# Antibody recognition of a tryptophan-bearing site on an FkbM domain

A tryptophan sits on a helix of the methyltransferase FkbM domain-containing protein from Chryseobacterium, with a pair of glutamates just beyond it. The binder that faces this site is an antibody Fv. Both the structures and the effects on binding are computed, and none is measured.

Target sequence: MKIDVEGYEAVVILGNKEIILKNRPVIFSEYDRQWISEEGSYTPDDLFNFFNDNKFEIYSRVHNKVIQKSDFPNVFQDNWIIKPINVELN

Starting Fv: VH: EVQLVESGGGLVQPGGSLRLSCAASGLSFSDSSSRWVRQAPGKGLEWVSLISSLGVPYYADSVKGRFIISRHNSKNILYLQMNSLRAEDTAVYFCARAVLSQKKIVWGQGTAVTVSA VL: DIQLTQSPSFLSASVGDRVTITCRASQGINKLLAWYQQKPGRAPKLLIYAASNLQSGVPSRFSGSGSGTVFTLTISSLQPEDFATYYCQQTQEFPRTFGQGTKLEIK

Numbering is sequential along each chain. Binder residues are labelled heavy or light, and all others belong to the target. At the outset, heavy and light share Trp35, the heavy chain engages Glu38 through Tyr42, and the light chain covers Gln34 and Phe76. Each candidate is made from, and compared with, the best design so far, called the template.

## 1. Heavy Ser53 and Leu54

Heavy Ser53 to Ala with heavy Leu54 to Phe, against the template: far weaker predicted binding. In the template, these CDR-H2 residues hydrogen-bond to Glu39 and nestle against Val11, Ser41 and Tyr42, respectively. The candidate has no reliable pose, so a lost hydroxyl and a crowded ring are only possible explanations.

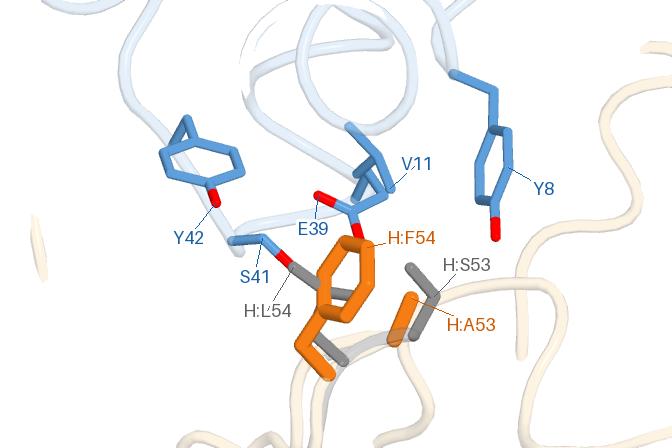
Heavy Ser53 to Ala and Leu54 to Phe are overlaid on the template's pose near Val11, Glu39 and Tyr42, with old side chains gray, new ones orange and target residues blue. Each close-up shows one of several predicted models, with close polar atoms joined by dashes; the discussion ignores those that don't recur across predictions.

## 2. Heavy Ser30 and Ser33, light Arg96

With heavy Ser30 to Asn, heavy Ser33 to Thr and light Arg96 to Leu introduced, predicted affinity falls sharply. The original residues hydrogen-bond to Tyr8, the Glu38 and Glu39 backbone, and the Ser37 backbone, respectively. No dependable pose shows which bonds survive, although leucine cannot replace arginine as a side-chain donor.

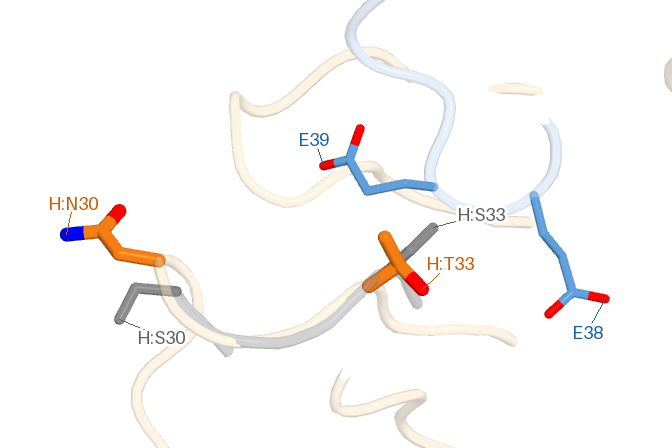
Heavy Ser33 to Thr and Ser30 to Asn are shown with Glu38 and Glu39.

## 3. Heavy Leu100, light Asn53

Heavy Leu100 to Arg with light Asn53 to Leu makes modelled binding far weaker. The CDR-H3 arginine keeps the old leucine's contact with Tyr8 but loses Glu39, despite their opposite charges. Light position 53 trades a hydrogen bond to Gln77 for simple packing. Nearby heavy serines also loosen their hold on Glu39.

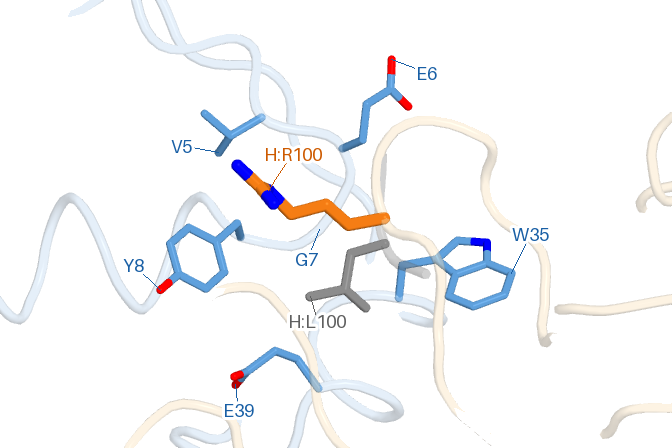
Heavy Leu100 to Arg is shown with Tyr8, Trp35 and Glu39.

## 4. Heavy Leu54, light Leu32 and Thr91

Heavy Leu54 to Asp, light Leu32 to Ala and light Thr91 to Asp give far weaker predicted binding than the template. The candidate cannot be placed with confidence. Plausibly, aspartate suits neither the nonpolar Val11 patch nor the place of threonine's hydrogen bond to Gln34, while alanine offers Arg33 and Gln34 less surface.

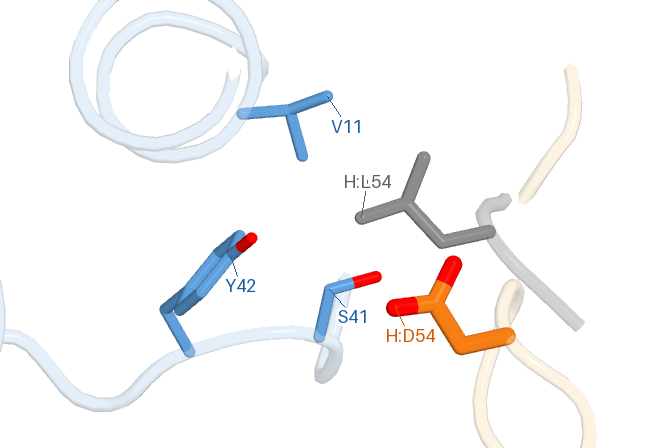
Heavy Leu54 to Asp is shown with Val11, Ser41 and Tyr42.

## 5. Heavy Leu54 and Ser101

With heavy Leu54 to Gly and heavy Ser101 to Thr, computed affinity drops steeply. Glycine gives up the packing against Val11 and Tyr42 and only grazes Glu39 and Ser41. Threonine reaches Tyr8, whereas serine only brushed Glu6. The vacated nonpolar patch is the likelier cause.

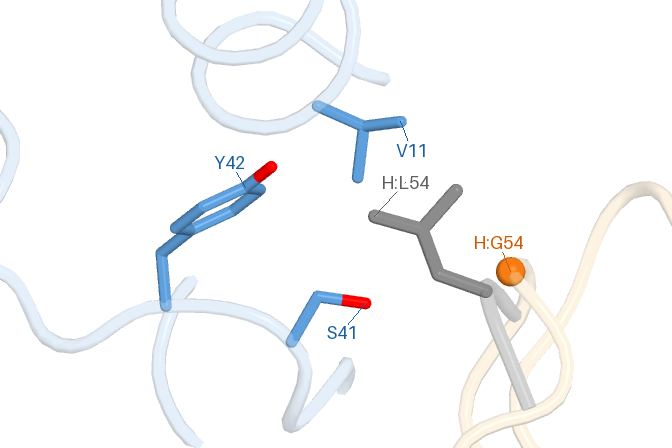
Heavy Leu54 to Gly is shown with Val11, Ser41 and Tyr42.

## 6. Heavy Ser33, light Thr91

Heavy Ser33 to Phe with light Thr91 to Phe makes predicted binding much weaker. The heavy ring lies against Trp35, Glu38 and Glu39, and the light ring against Gln34 and Glu38. Both hydroxyls lose their hydrogen bonds, and heavy Arg35 loses its bond to the Glu38 backbone. Added packing appears to be poor compensation for leaving polar groups unpaired.

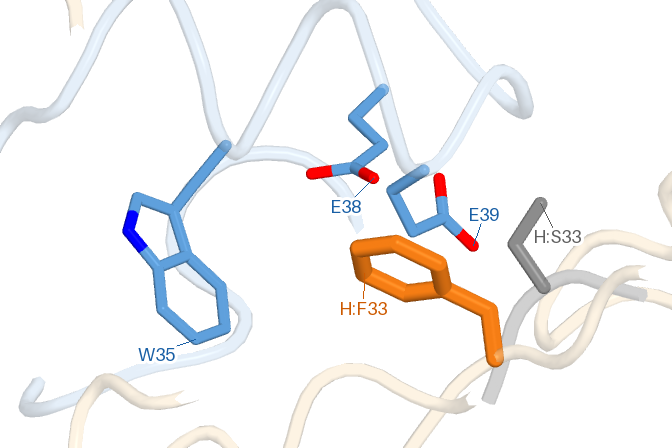
Heavy Ser33 to Phe is shown with Trp35, Glu38 and Glu39.

## 7. Heavy Ser30 and Ser53

Heavy Ser30 to Leu with heavy Ser53 to His, against the template: weaker in the model. The leucine loses the backbone bond to Tyr8. Histidine reaches Val11 and still bonds to Glu39 through its backbone, but the serine hydroxyl's bond to that glutamate is gone.

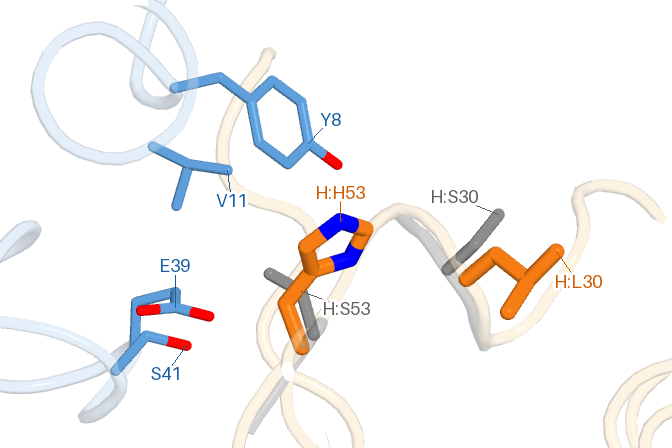
Heavy Ser53 to His and Ser30 to Leu are shown with Tyr8, Val11, Glu39 and Ser41.

## 8. Heavy Asp31 and Ala98

With heavy Asp31 to Asn and heavy Ala98 to Leu introduced, predicted affinity rises. Heavy position 31 only skims Tyr8 in either form. In CDR-H3, leucine fills space that alanine hardly reached, meeting Trp35, Glu38 and Glu39, and heavy Leu100 now touches Trp35 too. This filling probably explains the gain, though removing a charge near an acidic site may help. Both mutations enter the template.

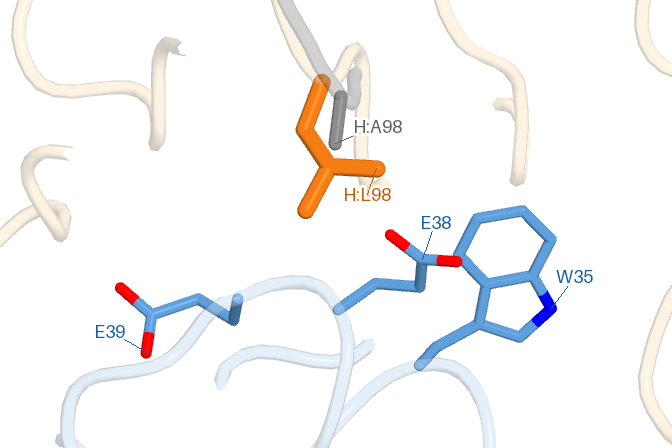
Heavy Ala98 to Leu is shown with Trp35, Glu38 and Glu39.

## 9. Heavy Ser101, light Tyr49

Heavy Ser101 to Arg with light Tyr49 to Met makes no appreciable difference to predicted binding. Arginine adds a salt bridge to its contact with Glu6. Methionine, in the framework, preserves the packing against Gln34 and Trp35 and extends to Glu38. The added contacts bring no net gain, and the template stays.

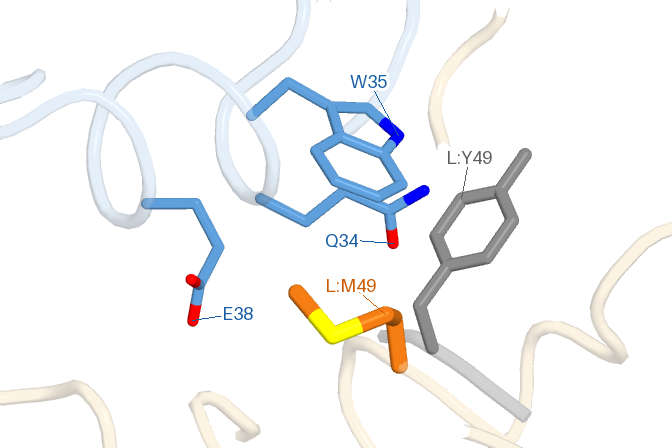
Light Tyr49 to Met is shown with Gln34, Trp35 and Glu38.

## 10. Heavy Arg35, Ser101 and Lys103

Heavy Arg35 to Asn, Ser101 to His and Lys103 to Trp, against the template: weaker computed binding. The salt bridges from heavy Arg35 to Glu38 and from heavy Lys103 to Asp32 disappear. The new tryptophan rests against Glu6 and Trp35, while histidine scarcely reaches Glu6. The loss of charge pairing is a likely cause.

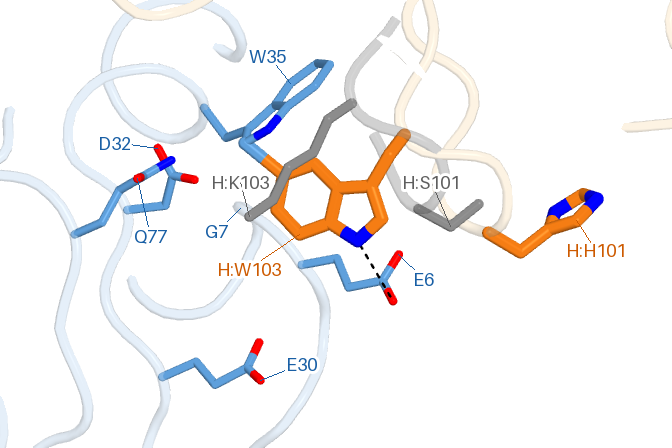
Heavy Lys103 to Trp and Ser101 to His are shown with Glu6, Asp32 and Trp35.

## 11. Light Phe94 and Arg96

With light Phe94 to Tyr and light Arg96 to Phe, predicted affinity holds roughly steady. The packing against Gly40 fades and the bond to the Ser37 backbone goes, leaving both CDR-L3 rings in marginal contact. New heavy-chain bonds to Ser41 and Glu6 may offset this. Neither mutation is kept.

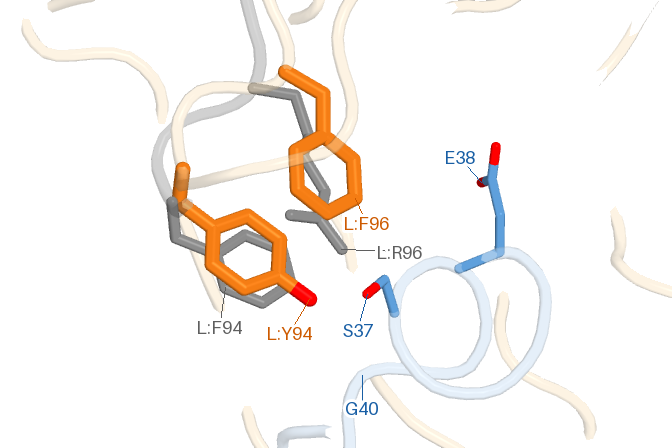
Light Arg96 to Phe and Phe94 to Tyr are shown with Ser37, Glu38 and Gly40.

## 12. Heavy Asn31 and Ile105, light Leu32

Heavy Asn31 to Asp, heavy Ile105 to Pro and light Leu32 to Phe make modelled binding weaker. The restored aspartate gains a backbone bond to Tyr8, and proline loses a faint contact with Glu38. Phenylalanine keeps Arg33 but exchanges Gln34 for Phe76. Heavy Leu98 and Leu100 slip from Glu39 and Trp35, respectively, perhaps because proline reshapes their loop.

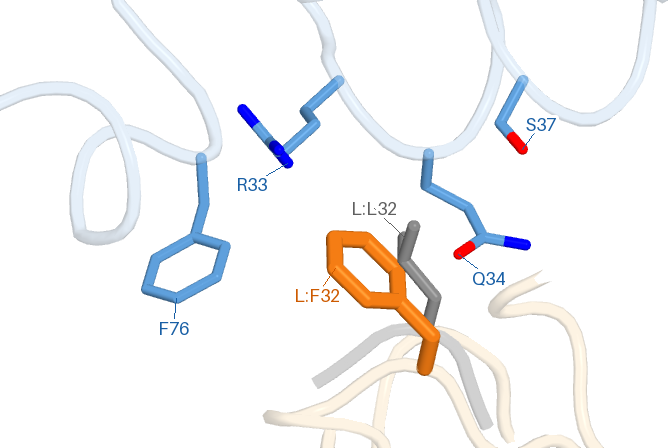
Light Leu32 to Phe is shown with Arg33, Gln34 and Phe76.

## 13. Heavy Ser28 and Pro57, light Asn30

Heavy Ser28 to Thr, heavy Pro57 to Thr and light Asn30 to Leu, against the template: stronger predicted binding. Neither heavy position holds a lasting contact before or after. The CDR-L1 leucine gives up a hydrogen bond to the Pro73 backbone but spreads across Arg33, Pro73 and Phe76. This largely nonpolar surface plausibly suits it, although the threonines could act indirectly. All three are carried forward.

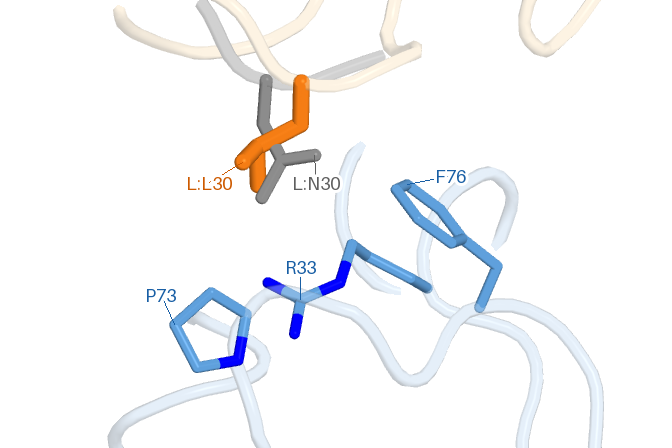
Light Asn30 to Leu is shown with Arg33, Pro73 and Phe76.

## 14. Heavy Leu50 and Leu54, light Thr91

With heavy Leu50 to Tyr, heavy Leu54 to Tyr and light Thr91 to Leu, computed affinity falls sharply. No trustworthy pose emerges. The tyrosines may crowd the space beside Glu38 and Glu39 and the Val11 patch, and leucine lacks threonine's hydroxyl for Gln34.

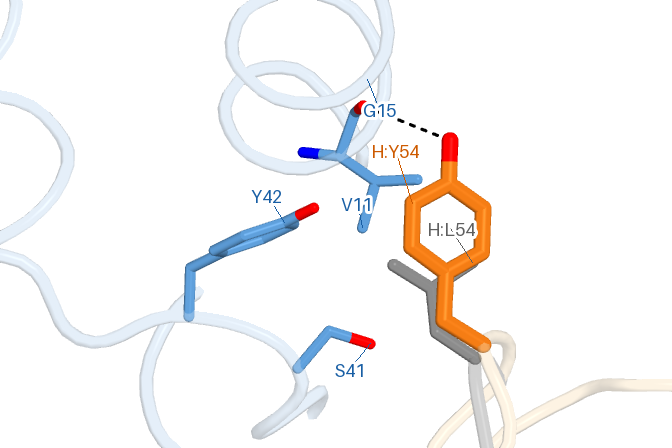
Heavy Leu54 to Tyr is shown with Val11, Ser41 and Tyr42.

## 15. Heavy Tyr58, light Tyr49 and Ala50

Heavy Tyr58 to Leu, light Tyr49 to Ile and light Ala50 to Arg leave predicted binding about the same. Leucine abandons Gly40 and its backbone hydrogen bond, while isoleucine maintains contact with Gln34 and Trp35. Arginine leaves Gln34 to pair with Asp32, bond to Gln77 and touch Phe76. Gains and losses may cancel, and the template is unchanged.

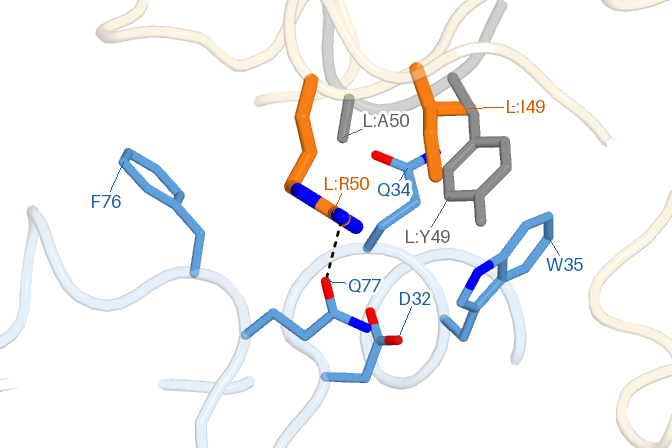
Light Ala50 to Arg and Tyr49 to Ile are shown with Asp32, Gln34, Trp35, Phe76 and Gln77.

## 16. Heavy Leu100, light Tyr49

Heavy Leu100 to Phe with light Tyr49 to His, against the template: weaker predicted binding. Phenylalanine retains Gly7, Tyr8 and Glu39 but loses Trp35. Histidine keeps tyrosine's partners, Gln34 and Trp35, with a smaller, more polar ring. Either mutation could leave the target's tryptophan less well covered.

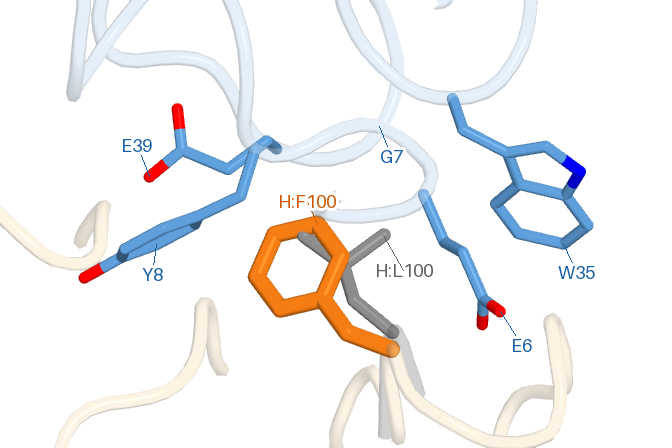
Heavy Leu100 to Phe is shown with Gly7, Tyr8, Trp35 and Glu39.

## 17. Heavy Ser33, light Lys31

With heavy Ser33 to Asn and light Lys31 to Ala, modelled affinity falls. Asparagine reproduces serine's bonds to the Glu38 and Glu39 backbone, and alanine, like lysine, touches Phe76. The contacts do not explain the decline.

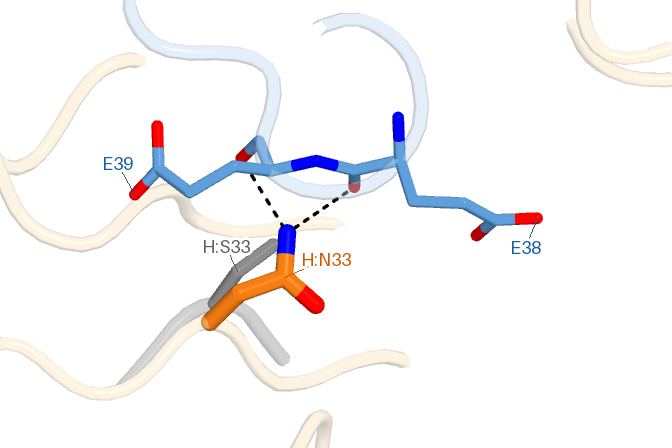
Heavy Ser33 to Asn is shown with Glu38 and Glu39.

## 18. Light Lys31 and Phe94

Light Lys31 to Ile with light Phe94 to Tyr makes predicted binding stronger. Isoleucine maintains the Phe76 contact with a wholly nonpolar side chain. Tyrosine leaves Gly40 to lie against Ser37 and hydrogen-bond to the Ser37 and Glu38 backbone. It made no such bonds in candidate 11, where light Arg96 was replaced, so its role may depend on that neighbor. Both mutations are kept.

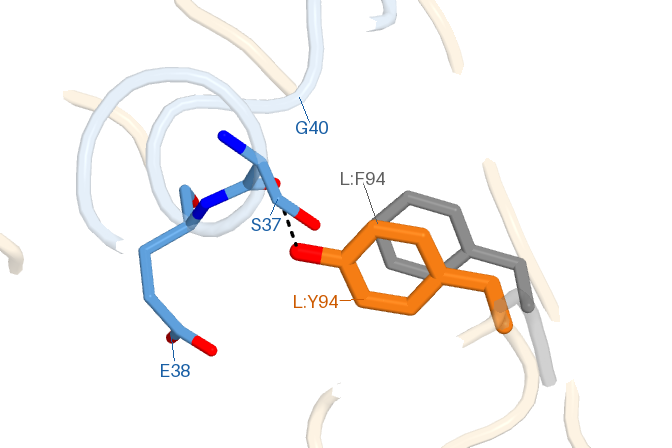
Light Phe94 to Tyr is shown with Ser37, Glu38 and Gly40.

## What the site asks of a binder

Candidate 18 is the best design overall, with a confidently modelled interface and far stronger predicted binding than the starting Fv. It carries heavy Thr28, Asn31, Thr57 and Leu98, and light Leu30, Ile31 and Tyr94.

Final Fv: VH: EVQLVESGGGLVQPGGSLRLSCAASGLTFSNSSSRWVRQAPGKGLEWVSLISSLGVTYYADSVKGRFIISRHNSKNILYLQMNSLRAEDTAVYFCARLVLSQKKIVWGQGTAVTVSA VL: DIQLTQSPSFLSASVGDRVTITCRASQGILILLAWYQQKPGRAPKLLIYAASNLQSGVPSRFSGSGSGTVFTLTISSLQPEDFATYYCQQTQEYPRTFGQGTKLEIK

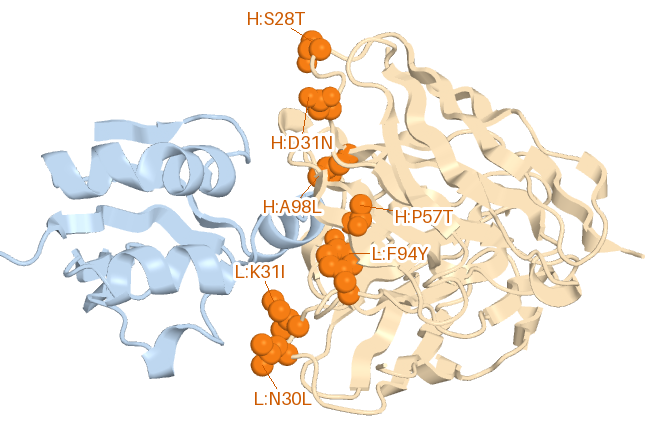
The whole final complex is shown with the target pale blue, the binder pale orange and side chains that differ from the start as orange spheres.

Because mutations always arrive in groups, the preference at any single position is an inference. The predictions favor aliphatic side chains on the target's nonpolar surfaces: heavy Leu98 and Leu100 around Trp35, heavy Leu54 against Val11 and Tyr42, and light Leu30 and Ile31 against Phe76. Light position 49, also beside Trp35, appears to accept tyrosine, methionine or isoleucine.

At the polar groups, they favor small hydroxyl side chains: heavy Ser33 for the Glu38 and Glu39 backbone, heavy Ser53 for Glu39, and light Thr91 for Gln34. Heavy Arg35 and Lys103 supply positive charges for Glu38 and Asp32, and light Tyr94 and Arg96 together engage Ser37 and Glu38.

The predictions argue against replacing those small hydroxyl residues, removing the heavy-chain salt bridges, putting arginine or phenylalanine at heavy position 100, or putting a ring, an acid or glycine at heavy position 54. Extra salt bridges to Glu6 or Asp32 bring no net predicted gain in the combinations tried.